# Editing a nanobody against a bacterial SCP orthologue domain

The target is a bacterial SCP orthologue domain-containing protein from Actinospica acidithermotolerans, possibly a single domain of it.

Target sequence: MDRKELAAAVRESVRAFAQKVPGRSVELRVPPFVAVQCVEGPRHTRGTPPNIVETDAATWLALADGSLVWADAIADGRVRASGPRSDLSAFLPL

Starting nanobody (VHH) sequence: DVQLQESGGGLVQAGGSLRLSCAASGSILSFIFIGWWRQAPGKEREFVARISRDGETKLADSVKGRFTISIDSAENTLALQMNRLKPEDTAVYYCFALGSSRYWGQGTQVTVSS

This is the structural model for those sequences.
């Protein structure tokens, strides 16, 4: 997948995720292309751990299409998930 | 809304071939991905293959070298060519598409006899 098609696929799929799972409790980051807020729950407040999920484009697209399972992506270090609401497994594949 | 309809399933001897098709009500090239999952009796649904709208493919390790996924843009259909079928390939095969939402077909049965 060339860079232009990769960027489009990542942005479209991340935005589709945020529409399906709306909220302000988790920041989903797929640098350098996009970051969104998602998942119902209280928004992050100072003094509590933020909920952050960060992964690269190839890993995100594999989670979205279902070819990669969340637990395996975490175990392999392909997803960095921090915070008590950062487990997105219930909402994947997209 | 989007509708996906599978066809081409059936009974085949081990070592044989089948070609599955999935027809879409909207333009198939508007999806980010379109592909196939399968569910064997008593098991969870598992990823088989997908193709992106720019033609890049991904297949599960268990089917690499045996299955081929393709889009026929003129017919607006997705195909899965399944060669060298094994009894463990027996499952209901579901077409899926990812766009603004996730869409599933109703499934087509593939049965591979030993």
């Amino acid at each position: 997948m060339d860079r232009k098609e990769l960027a489009a696929a990542v942005r479209e799929s991340v935005r589709a995720f945020a529409q399906k799972v709306p909220g302000r409790s988790v920041e989903l980051r797929v640098p350098p292309f996009v970051a969104v807020q998602c998942v119902e729950g209280p928004r992050h407040t100072r003094g509590t751990p933020p909920n952050i999920v960060e992964t690269d484009a190839a890993t995100w697209l594999a989670l979205a299409d279902g070819s990669l399972v969340w637990a395996d992506a975490i175990a392999d270090g392909r997803v960095r998930a921090s915070g008590p609401r950062s487990d997105l497994s219930a909402f994947l594949p997209l | 809304d989007v509708q996906l309809q599978e066809s081409g399933g059936g009974l085949v001897q081990a070592g044989g071939s089948l070609r599955l098709s999935c027809a879409a009500s909207g333009s198939i090239l508007s999806f980010i991905f379109i592909g196939w999952w399968r569910q064997a009796p008593g098991k969870e649904r598992e990823f088989v293959a997908r193709i992106s709208r720019d033609g890049e493919t991904k297949l599960a390790d268990s089917v690499k070298g045996r299955f081929t996924i393709s889009i026929d843009s003129a017919e607006n259909t997705l195909a899965l060519q399944m060669n060298r079928l094994k009894p463990e390939d027996t499952a209901v095969y579901y077409c899926f598409a990812l766009g603004s939402s996730r869409y599933w077909g109703q499934g087509t049965q593939v049965t591979v006899s030993s």

Numbering runs sequentially along each chain and follows no antibody scheme. The target site includes helical residues from Glu5 to Ala16, another helical stretch from Leu61 to Asp65, and the loop residues Met1, Gly66, Ser67, Pro93 and Leu94. The nanobody meets it with all three complementarity-determining regions (CDRs). Its framework also contributes, with Trp37 against target Gly66 and Pro93, and Phe47 against target Gly66 and Ser67.

All structures and binding outcomes here are computational predictions, not assay results. Each step edits the working design, meaning the best nanobody so far, and is compared with it.

## Step 1: Positions 50, 54, 99 and 102

The edits are p.Arg50Glu, p.Asp54Tyr, p.Gly99Trp and p.Arg102Val. Arg50 forms a salt bridge with target Asp65, Asp54 touches target Glu5, and Gly99 grazes target Ala16. Arg102 lies against target Pro93 and Leu94, hydrogen-bonding to the Pro93 backbone.

Predicted binding is greatly reduced, and no reliable pose emerges. Glutamate may repel target Asp65, though the other edits could matter as much.

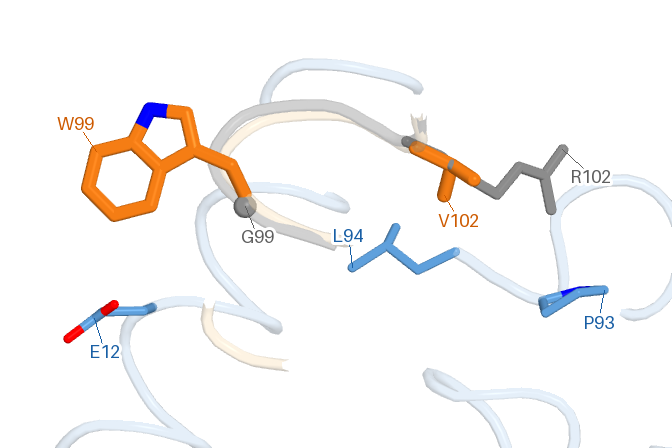
The edits p.Arg102Val and p.Gly99Trp are overlaid on the earlier pose, with old side chains gray, new ones orange, and target Glu12, Pro93 and Leu94 blue. Dashes in these pictures mark polar contacts in a single prediction; only those that persist from model to model count as bonds in the text.

## Step 2: Positions 32, 58, 98 and 102

This step combines p.Ile32Leu, p.Lys58Arg, p.Leu98Ile and p.Arg102Ile. Ile32 rests on target Ala9, Glu12 and Ser13, while Lys58 hydrogen-bonds to target Ser67. Leu98 contacts target Ala64 and shares target Leu94 with Arg102.

The result is a large predicted loss, with the new contacts uncertain. An isoleucine side chain cannot donate hydrogen bonds as arginine does, which may contribute.

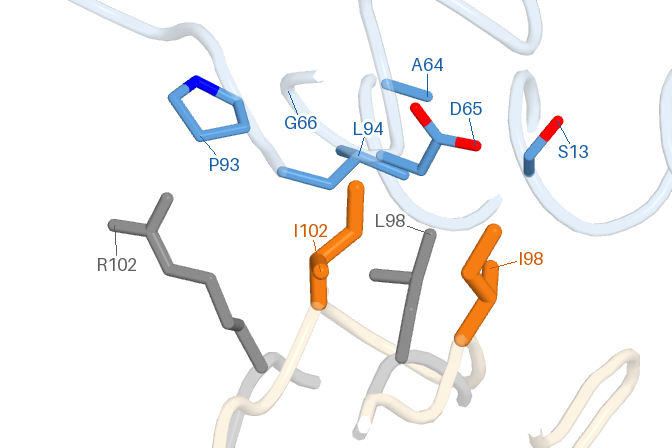
The edits p.Arg102Ile and p.Leu98Ile appear with target Ala64, Pro93 and Leu94.

## Step 3: Positions 33 and 53

Here p.Phe33Thr replaces a ring lying against target Leu61 and Asp65, and p.Arg53Trp replaces the salt-bridge partner of target Glu12.

Predicted affinity decreases sharply, and the nanobody cannot be placed with confidence. Threonine offers less nonpolar surface and tryptophan has no charge, so both interactions plausibly suffer.

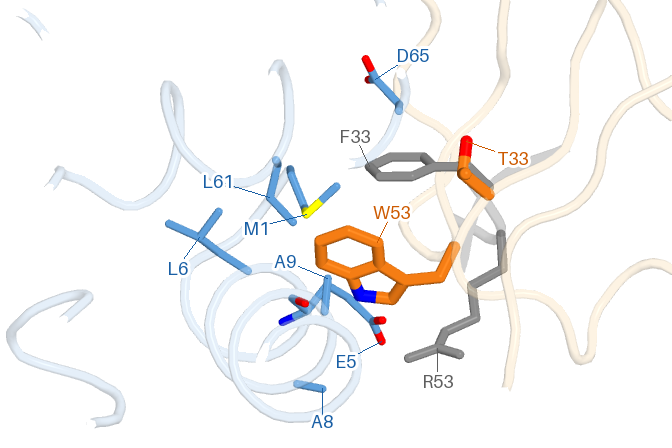
The edits p.Arg53Trp and p.Phe33Thr are overlaid on the earlier pose with target Glu5, Ala9, Leu61 and Asp65.

## Step 4: Positions 52, 53, 98 and 101

The variant carries p.Ser52Asn, p.Arg53Leu, p.Leu98Ile and p.Ser101Tyr. Ser52 brushes target Met1, Arg53 pairs with target Glu12, Leu98 meets target Ala64 and Leu94, and Ser101 has no consistent partner.

The set is computed to be strongly unfavorable, without a dependable pose. As in step 3, removing the positive charge facing target Glu12 is a possible cause.

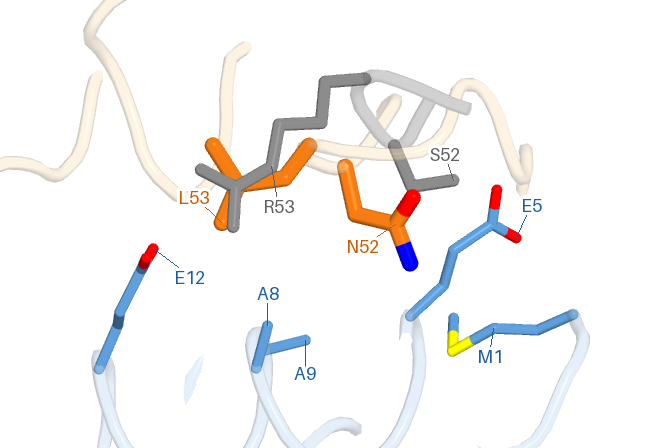
The edits p.Arg53Leu and p.Ser52Asn appear with target Met1, Glu5 and Glu12.

## Step 5: Positions 32, 54, 101 and 102

Next come p.Ile32Val, p.Asp54Tyr, p.Ser101Thr and p.Arg102Tyr. Ile32 and Asp54 contact the target's first helix, Arg102 bonds to target Pro93, and Ser101 makes no lasting contact.

Predicted binding is much reduced, and the arrangement is unresolved. Valine may cover less of the helix, while either tyrosine may crowd its surroundings.

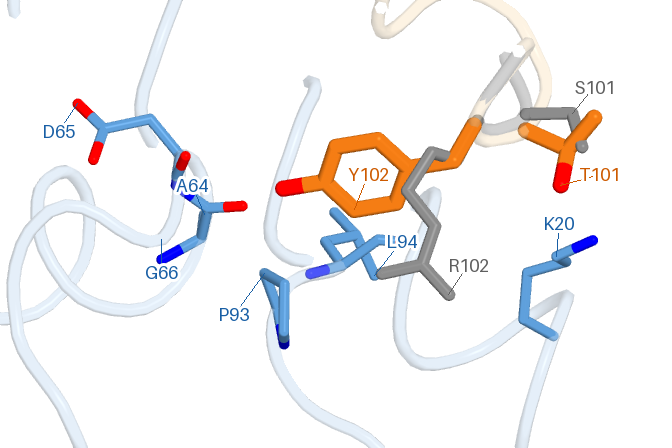
The edits p.Arg102Tyr and p.Ser101Thr are overlaid on the earlier pose with target Lys20, Pro93 and Leu94.

## Step 6: Positions 96 and 98

Both p.Phe96Trp and p.Leu98Ile lie in CDR3. Phe96 only skims target Asp65, whereas Leu98 sits against target Ala64 and Leu94.

A large predicted loss follows, with no trustworthy contacts. Both edits look conservative, but a larger ring or a branch nearer the backbone may spoil a close fit.

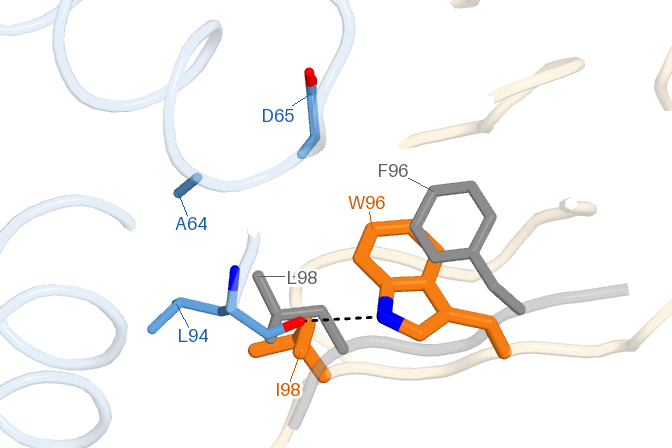
The edits p.Leu98Ile and p.Phe96Trp appear with target Ala64, Asp65 and Leu94.

## Step 7: Positions 33 and 58

The edits p.Phe33Arg and p.Lys58Arg change the ring on target Leu61 and Asp65 and the hydrogen-bond partner of target Ser67.

Predicted affinity decreases steeply, leaving the pose in doubt. Arginine could in principle pair with target Asp65, but it may be a poor substitute for a ring against nonpolar Leu61.

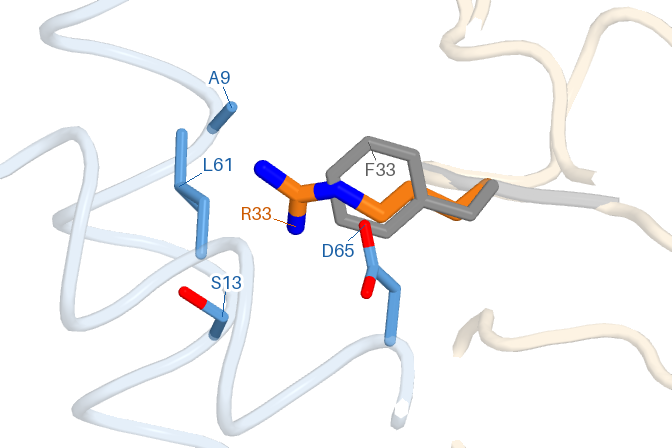
The edit p.Phe33Arg is overlaid on the earlier pose with target Leu61 and Asp65.

## Step 8: Positions 32 and 52

This step pairs p.Ile32Leu with p.Ser52Asn. Ile32 covers target Ala9, Glu12 and Ser13, and Ser52 just reaches target Met1.

The pair is computed to be highly unfavorable and yields no convincing complex. Position 32 stays hydrophobic and position 52 polar, suggesting that shape or size matters at one or both.

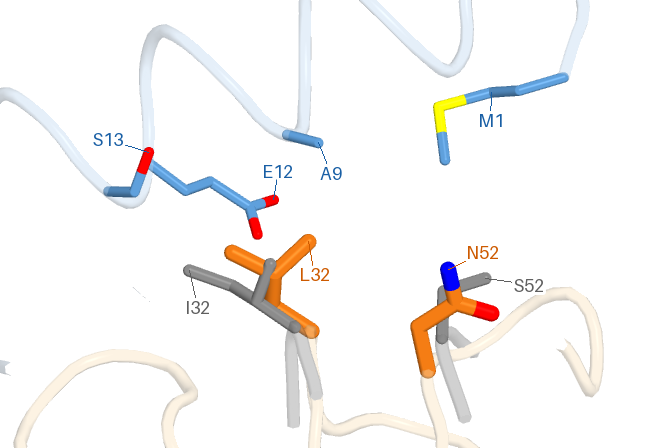
The edits p.Ile32Leu and p.Ser52Asn appear with target Met1, Ala9, Glu12 and Ser13.

## Step 9: Positions 34 and 54

The edits are p.Ile34Val and p.Asp54Gly. Ile34 has no stable target contact, and Asp54 lies against target Glu5.

Predicted binding is improved, and both edits enter the working design. The Gly54 backbone now hydrogen-bonds to target Glu5, as does the unedited Ser52. Removing aspartate probably relieves repulsion between like charges and lets CDR2 settle against the glutamate. Val34 still lacks a steady contact, but an indirect contribution cannot be excluded.

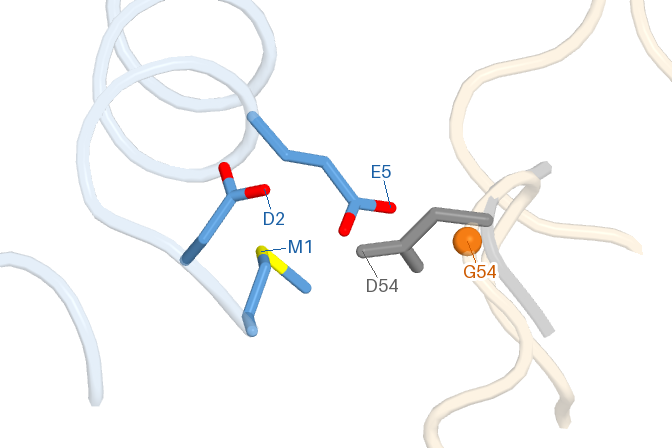
The edit p.Asp54Gly appears with target Met1, Asp2 and Glu5.

## Step 10: Positions 56, 58, 98 and 99

The variant carries p.Glu56Asp, p.Lys58Leu, p.Leu98Trp and p.Gly99Ala. Glu56 touches target Met1, Lys58 bonds to target Ser67, Leu98 meets target Ala64 and Leu94, and Gly99 grazes target Ala16.

Predicted affinity decreases greatly, and the new contacts cannot be assigned. Leucine lacks lysine's hydrogen-bonding amine, and tryptophan may fit position 98 poorly.

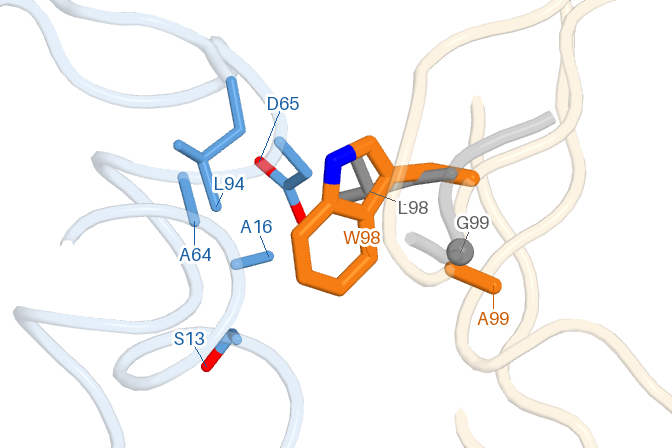
The edits p.Leu98Trp and p.Gly99Ala appear with target Ala16, Ala64 and Leu94.

## Step 11: Positions 34, 56, 100 and 101

This step combines p.Val34Thr, p.Glu56Asp, p.Ser100Asp and p.Ser101Ala. Glu56 rests on target Met1 and Ser100 brushes target Ala16, while Val34 and Ser101 have no regular partners.

The result is a predicted gain, and all four edits are carried forward. Asp56 keeps the contact with target Met1 and adds a hydrogen bond to its backbone. Asp100 lightly touches target Ala16 and Gln19, while Thr34 and Ala101 make no steady contact.

The shorter side chain at 56 may position its carboxylate better, although no edit is isolated. Its presence here also suggests that the loss in step 10 comes from its companions.

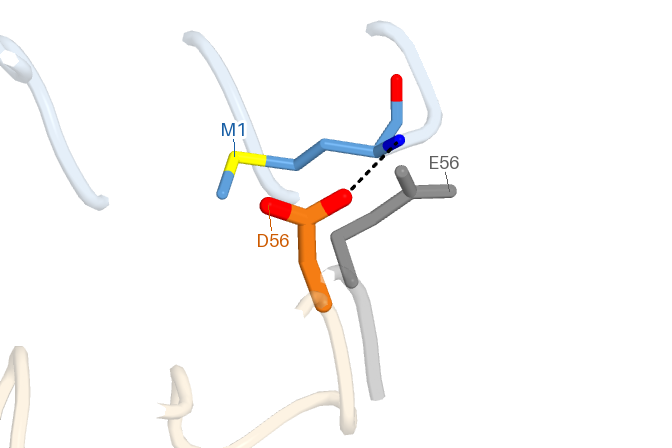
The edit p.Glu56Asp appears with target Met1.

## Step 12: Positions 32, 52, 54 and 100

Next come p.Ile32Thr, p.Ser52Gly, p.Gly54Ile and p.Asp100Ser. All face the target's first helix: Ile32 lies along it, Ser52 and Gly54 bond to its Glu5, and Asp100 skims its Ala16 and Gln19.

Predicted binding is severely reduced, with no credible pose. Removing the hydroxyl at 52 and adding bulk at 54 could undo the bonds to target Glu5.

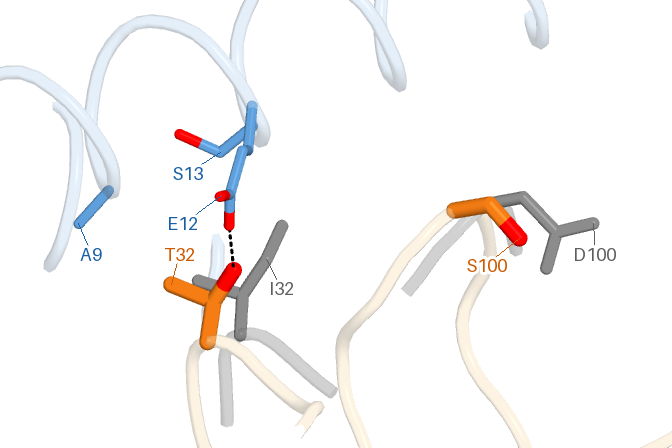
The edits p.Ile32Thr and p.Asp100Ser appear with target Ala9, Glu12 and Ser13.

## Step 13: Positions 32, 52, 98 and 99

The edits are p.Ile32Pro, p.Ser52Lys, p.Leu98Val and p.Gly99Tyr. Ile32, Ser52 and, faintly, Gly99 contact the target's first helix, while Leu98 touches target Ala64 and Leu94.

They are computed to be very unfavorable, and the interface is undefined. Proline may distort CDR1, valine may reach less far, and lysine and tyrosine demand extra room.

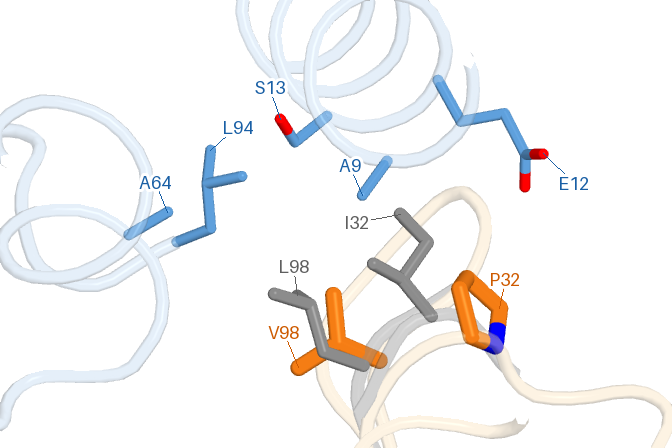
The edits p.Ile32Pro and p.Leu98Val are overlaid on the earlier pose with target Ala9, Glu12, Ala64 and Leu94.

## Step 14: Positions 52 and 102

Here p.Ser52Trp accompanies p.Arg102Trp. Ser52 bonds to target Glu5. Arg102 still lies against target Pro93 and Leu94, but in this working design it hydrogen-bonds to the backbones of target Ala64 and Leu94.

There is a large predicted loss and no secure placement. Bulky, rigid rings probably cannot reproduce the bonding geometry of a small hydroxyl or a flexible arginine.

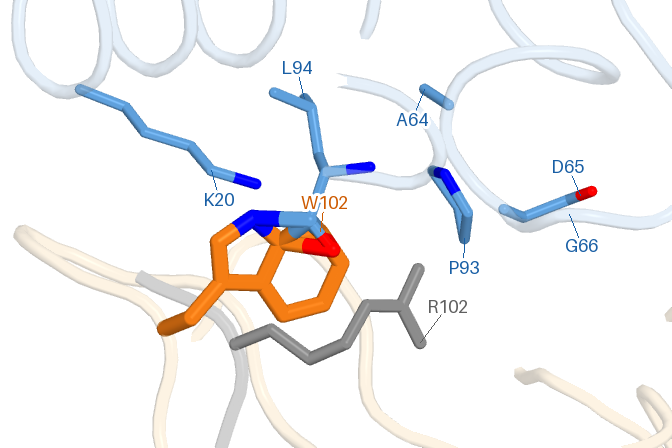
The edit p.Arg102Trp appears with target Ala64, Pro93 and Leu94.

## Step 15: Positions 33, 54, 99 and 102

The variant carries p.Phe33Ile, p.Gly54Val, p.Gly99Ser and p.Arg102Ser. Phe33 covers target Leu61 and Asp65, Gly54 bonds to target Glu5, Gly99 brushes target Ala16, and Arg102 bridges target Ala64 and Leu94.

Predicted affinity decreases sharply, leaving the contacts uncertain. Serine is probably too short to replace Arg102, and losing the ring or either glycine may add to the cost.

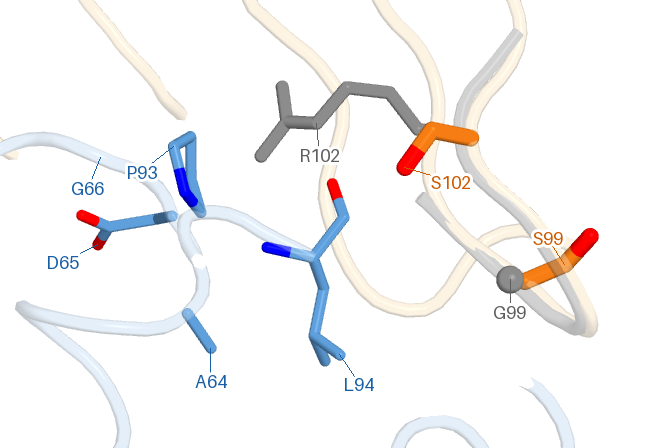
The edits p.Arg102Ser and p.Gly99Ser are overlaid on the earlier pose with target Ala64, Pro93 and Leu94.

## Step 16: Positions 32 and 98

The edit p.Ile32Val shortens the side chain on target Ala9, Glu12 and Ser13, and p.Leu98Phe enlarges the one on target Ala64 and Leu94.

Predicted binding is greatly reduced, without a reliable structure. Both replacements are nonpolar, so hydrophobicity alone seems insufficient for at least one of these positions.

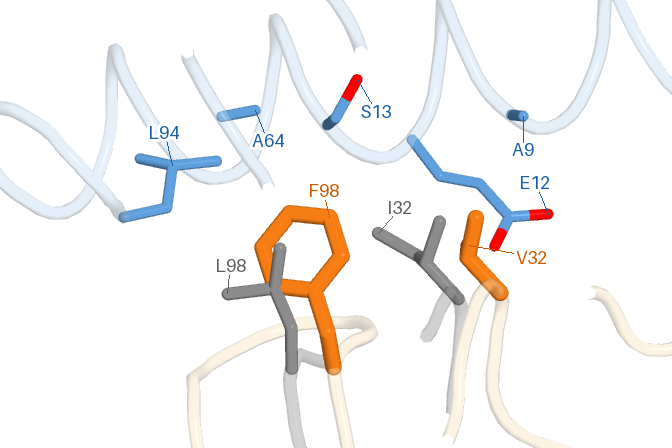
The edits p.Ile32Val and p.Leu98Phe appear with target Ala9, Glu12, Ser13, Ala64 and Leu94.

## Step 17: Positions 33, 52, 58 and 102

This step combines p.Phe33His, p.Ser52Ile, p.Lys58Tyr and p.Arg102Pro. Phe33 rests on target Leu61 and Asp65. Ser52 hydrogen-bonds to target Glu5, Lys58 to target Ser67, and Arg102 to the target backbone.

The combination is computed to be strongly unfavorable, and its pose is unclear. It may disrupt hydrogen bonds across the site, with proline also constraining CDR3.

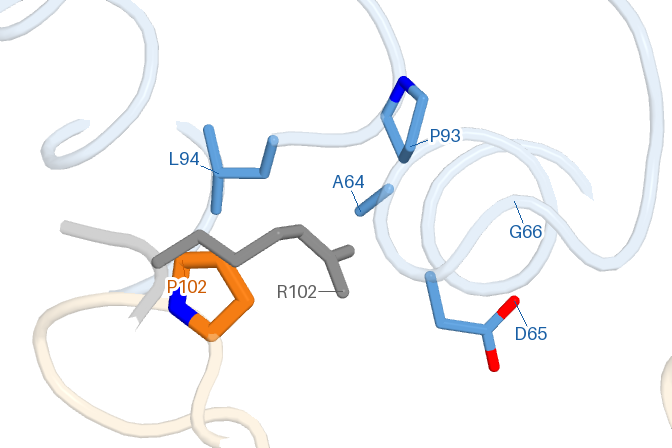
The edit p.Arg102Pro appears with target Ala64, Pro93 and Leu94.

## Step 18: Positions 32 and 58

The edits are p.Ile32Asn and p.Lys58Arg. Ile32 lies along the target's first helix, and Lys58 bonds to target Ser67.

A large predicted loss results, with no dependable contacts. Polar asparagine may suit target Ala9 poorly, and arginine keeps lysine's charge but changes its bonding geometry.

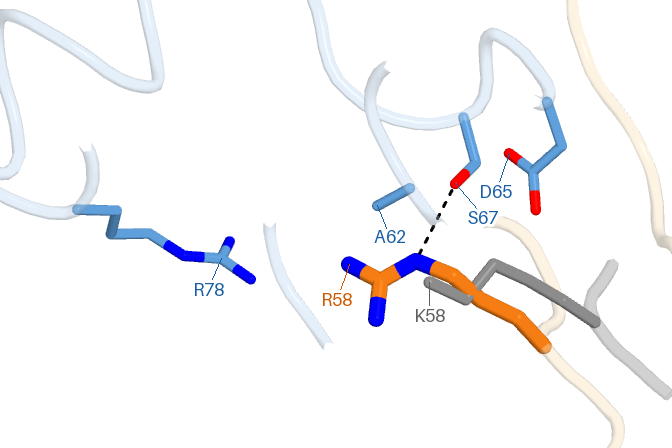
The edit p.Lys58Arg appears with target Ala62, Asp65, Ser67 and Arg78.

## Step 19: Positions 32, 50, 54 and 98

The variant carries p.Ile32Val, p.Arg50Tyr, p.Gly54Lys and p.Leu98Phe. Arg50 pairs with target Asp65, Gly54 bonds to target Glu5, and Ile32 and Leu98 sit as described in step 16.

Predicted affinity decreases steeply, and no clear pose emerges. Tyrosine cannot form the salt bridge, but the edits at 32 and 98 already produce a large loss together, so its own cost is unknown.

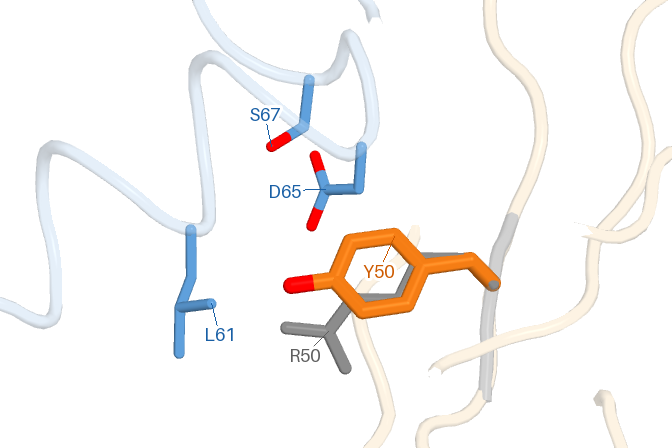
The edit p.Arg50Tyr is overlaid on the earlier pose with target Leu61, Asp65 and Ser67.

## The resulting design

The best design comes from step 11, and its predicted binding is greatly improved over the start. It carries p.Ile34Thr, p.Asp54Gly, p.Glu56Asp, p.Ser100Asp and p.Ser101Ala. Confidence in its modelled interface is moderate.

Final sequence: DVQLQESGGGLVQAGGSLRLSCAASGSILSFIFTGWWRQAPGKEREFVARISRGGDTKLADSVKGRFTISIDSAENTLALQMNRLKPEDTAVYYCFALGDARYWGQGTQVTVSS

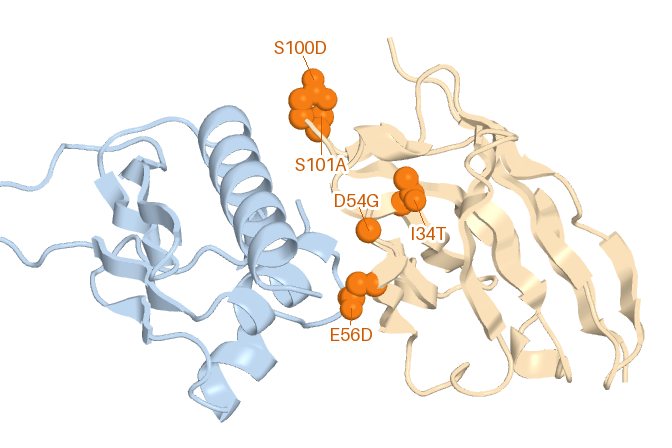
The final complex shows the target in pale blue and the nanobody in pale orange, with side chains that differ from the start as orange spheres.

## What this target wants from a binder

The predictions favor keeping the nanobody's nonpolar contacts: Ile32 on the target's first helix, Phe33 on target Leu61 and Asp65, and Leu98 on target Ala64 and Leu94. Framework Trp37 and Phe47 extend this surface but remain untested.

They also favor long, positive side chains, with Arg50 facing target Asp65, Arg53 facing target Glu12, Lys58 bonding to target Ser67, and Arg102 reaching the backbones of target Ala64 and Leu94. Near the target's N-terminus, small residues fare best: Ser52 and Gly54 bond to target Glu5, and Asp56 to the backbone of target Met1.

Because every step combines edits, these preferences are inferences. Within that limit, the predictions argue against removing the positive charges, adding bulk at 52, 54 or 99, placing an acid at 54 beside target Glu5, or reshaping Ile32, Phe33 and Leu98, even with similar hydrophobic residues.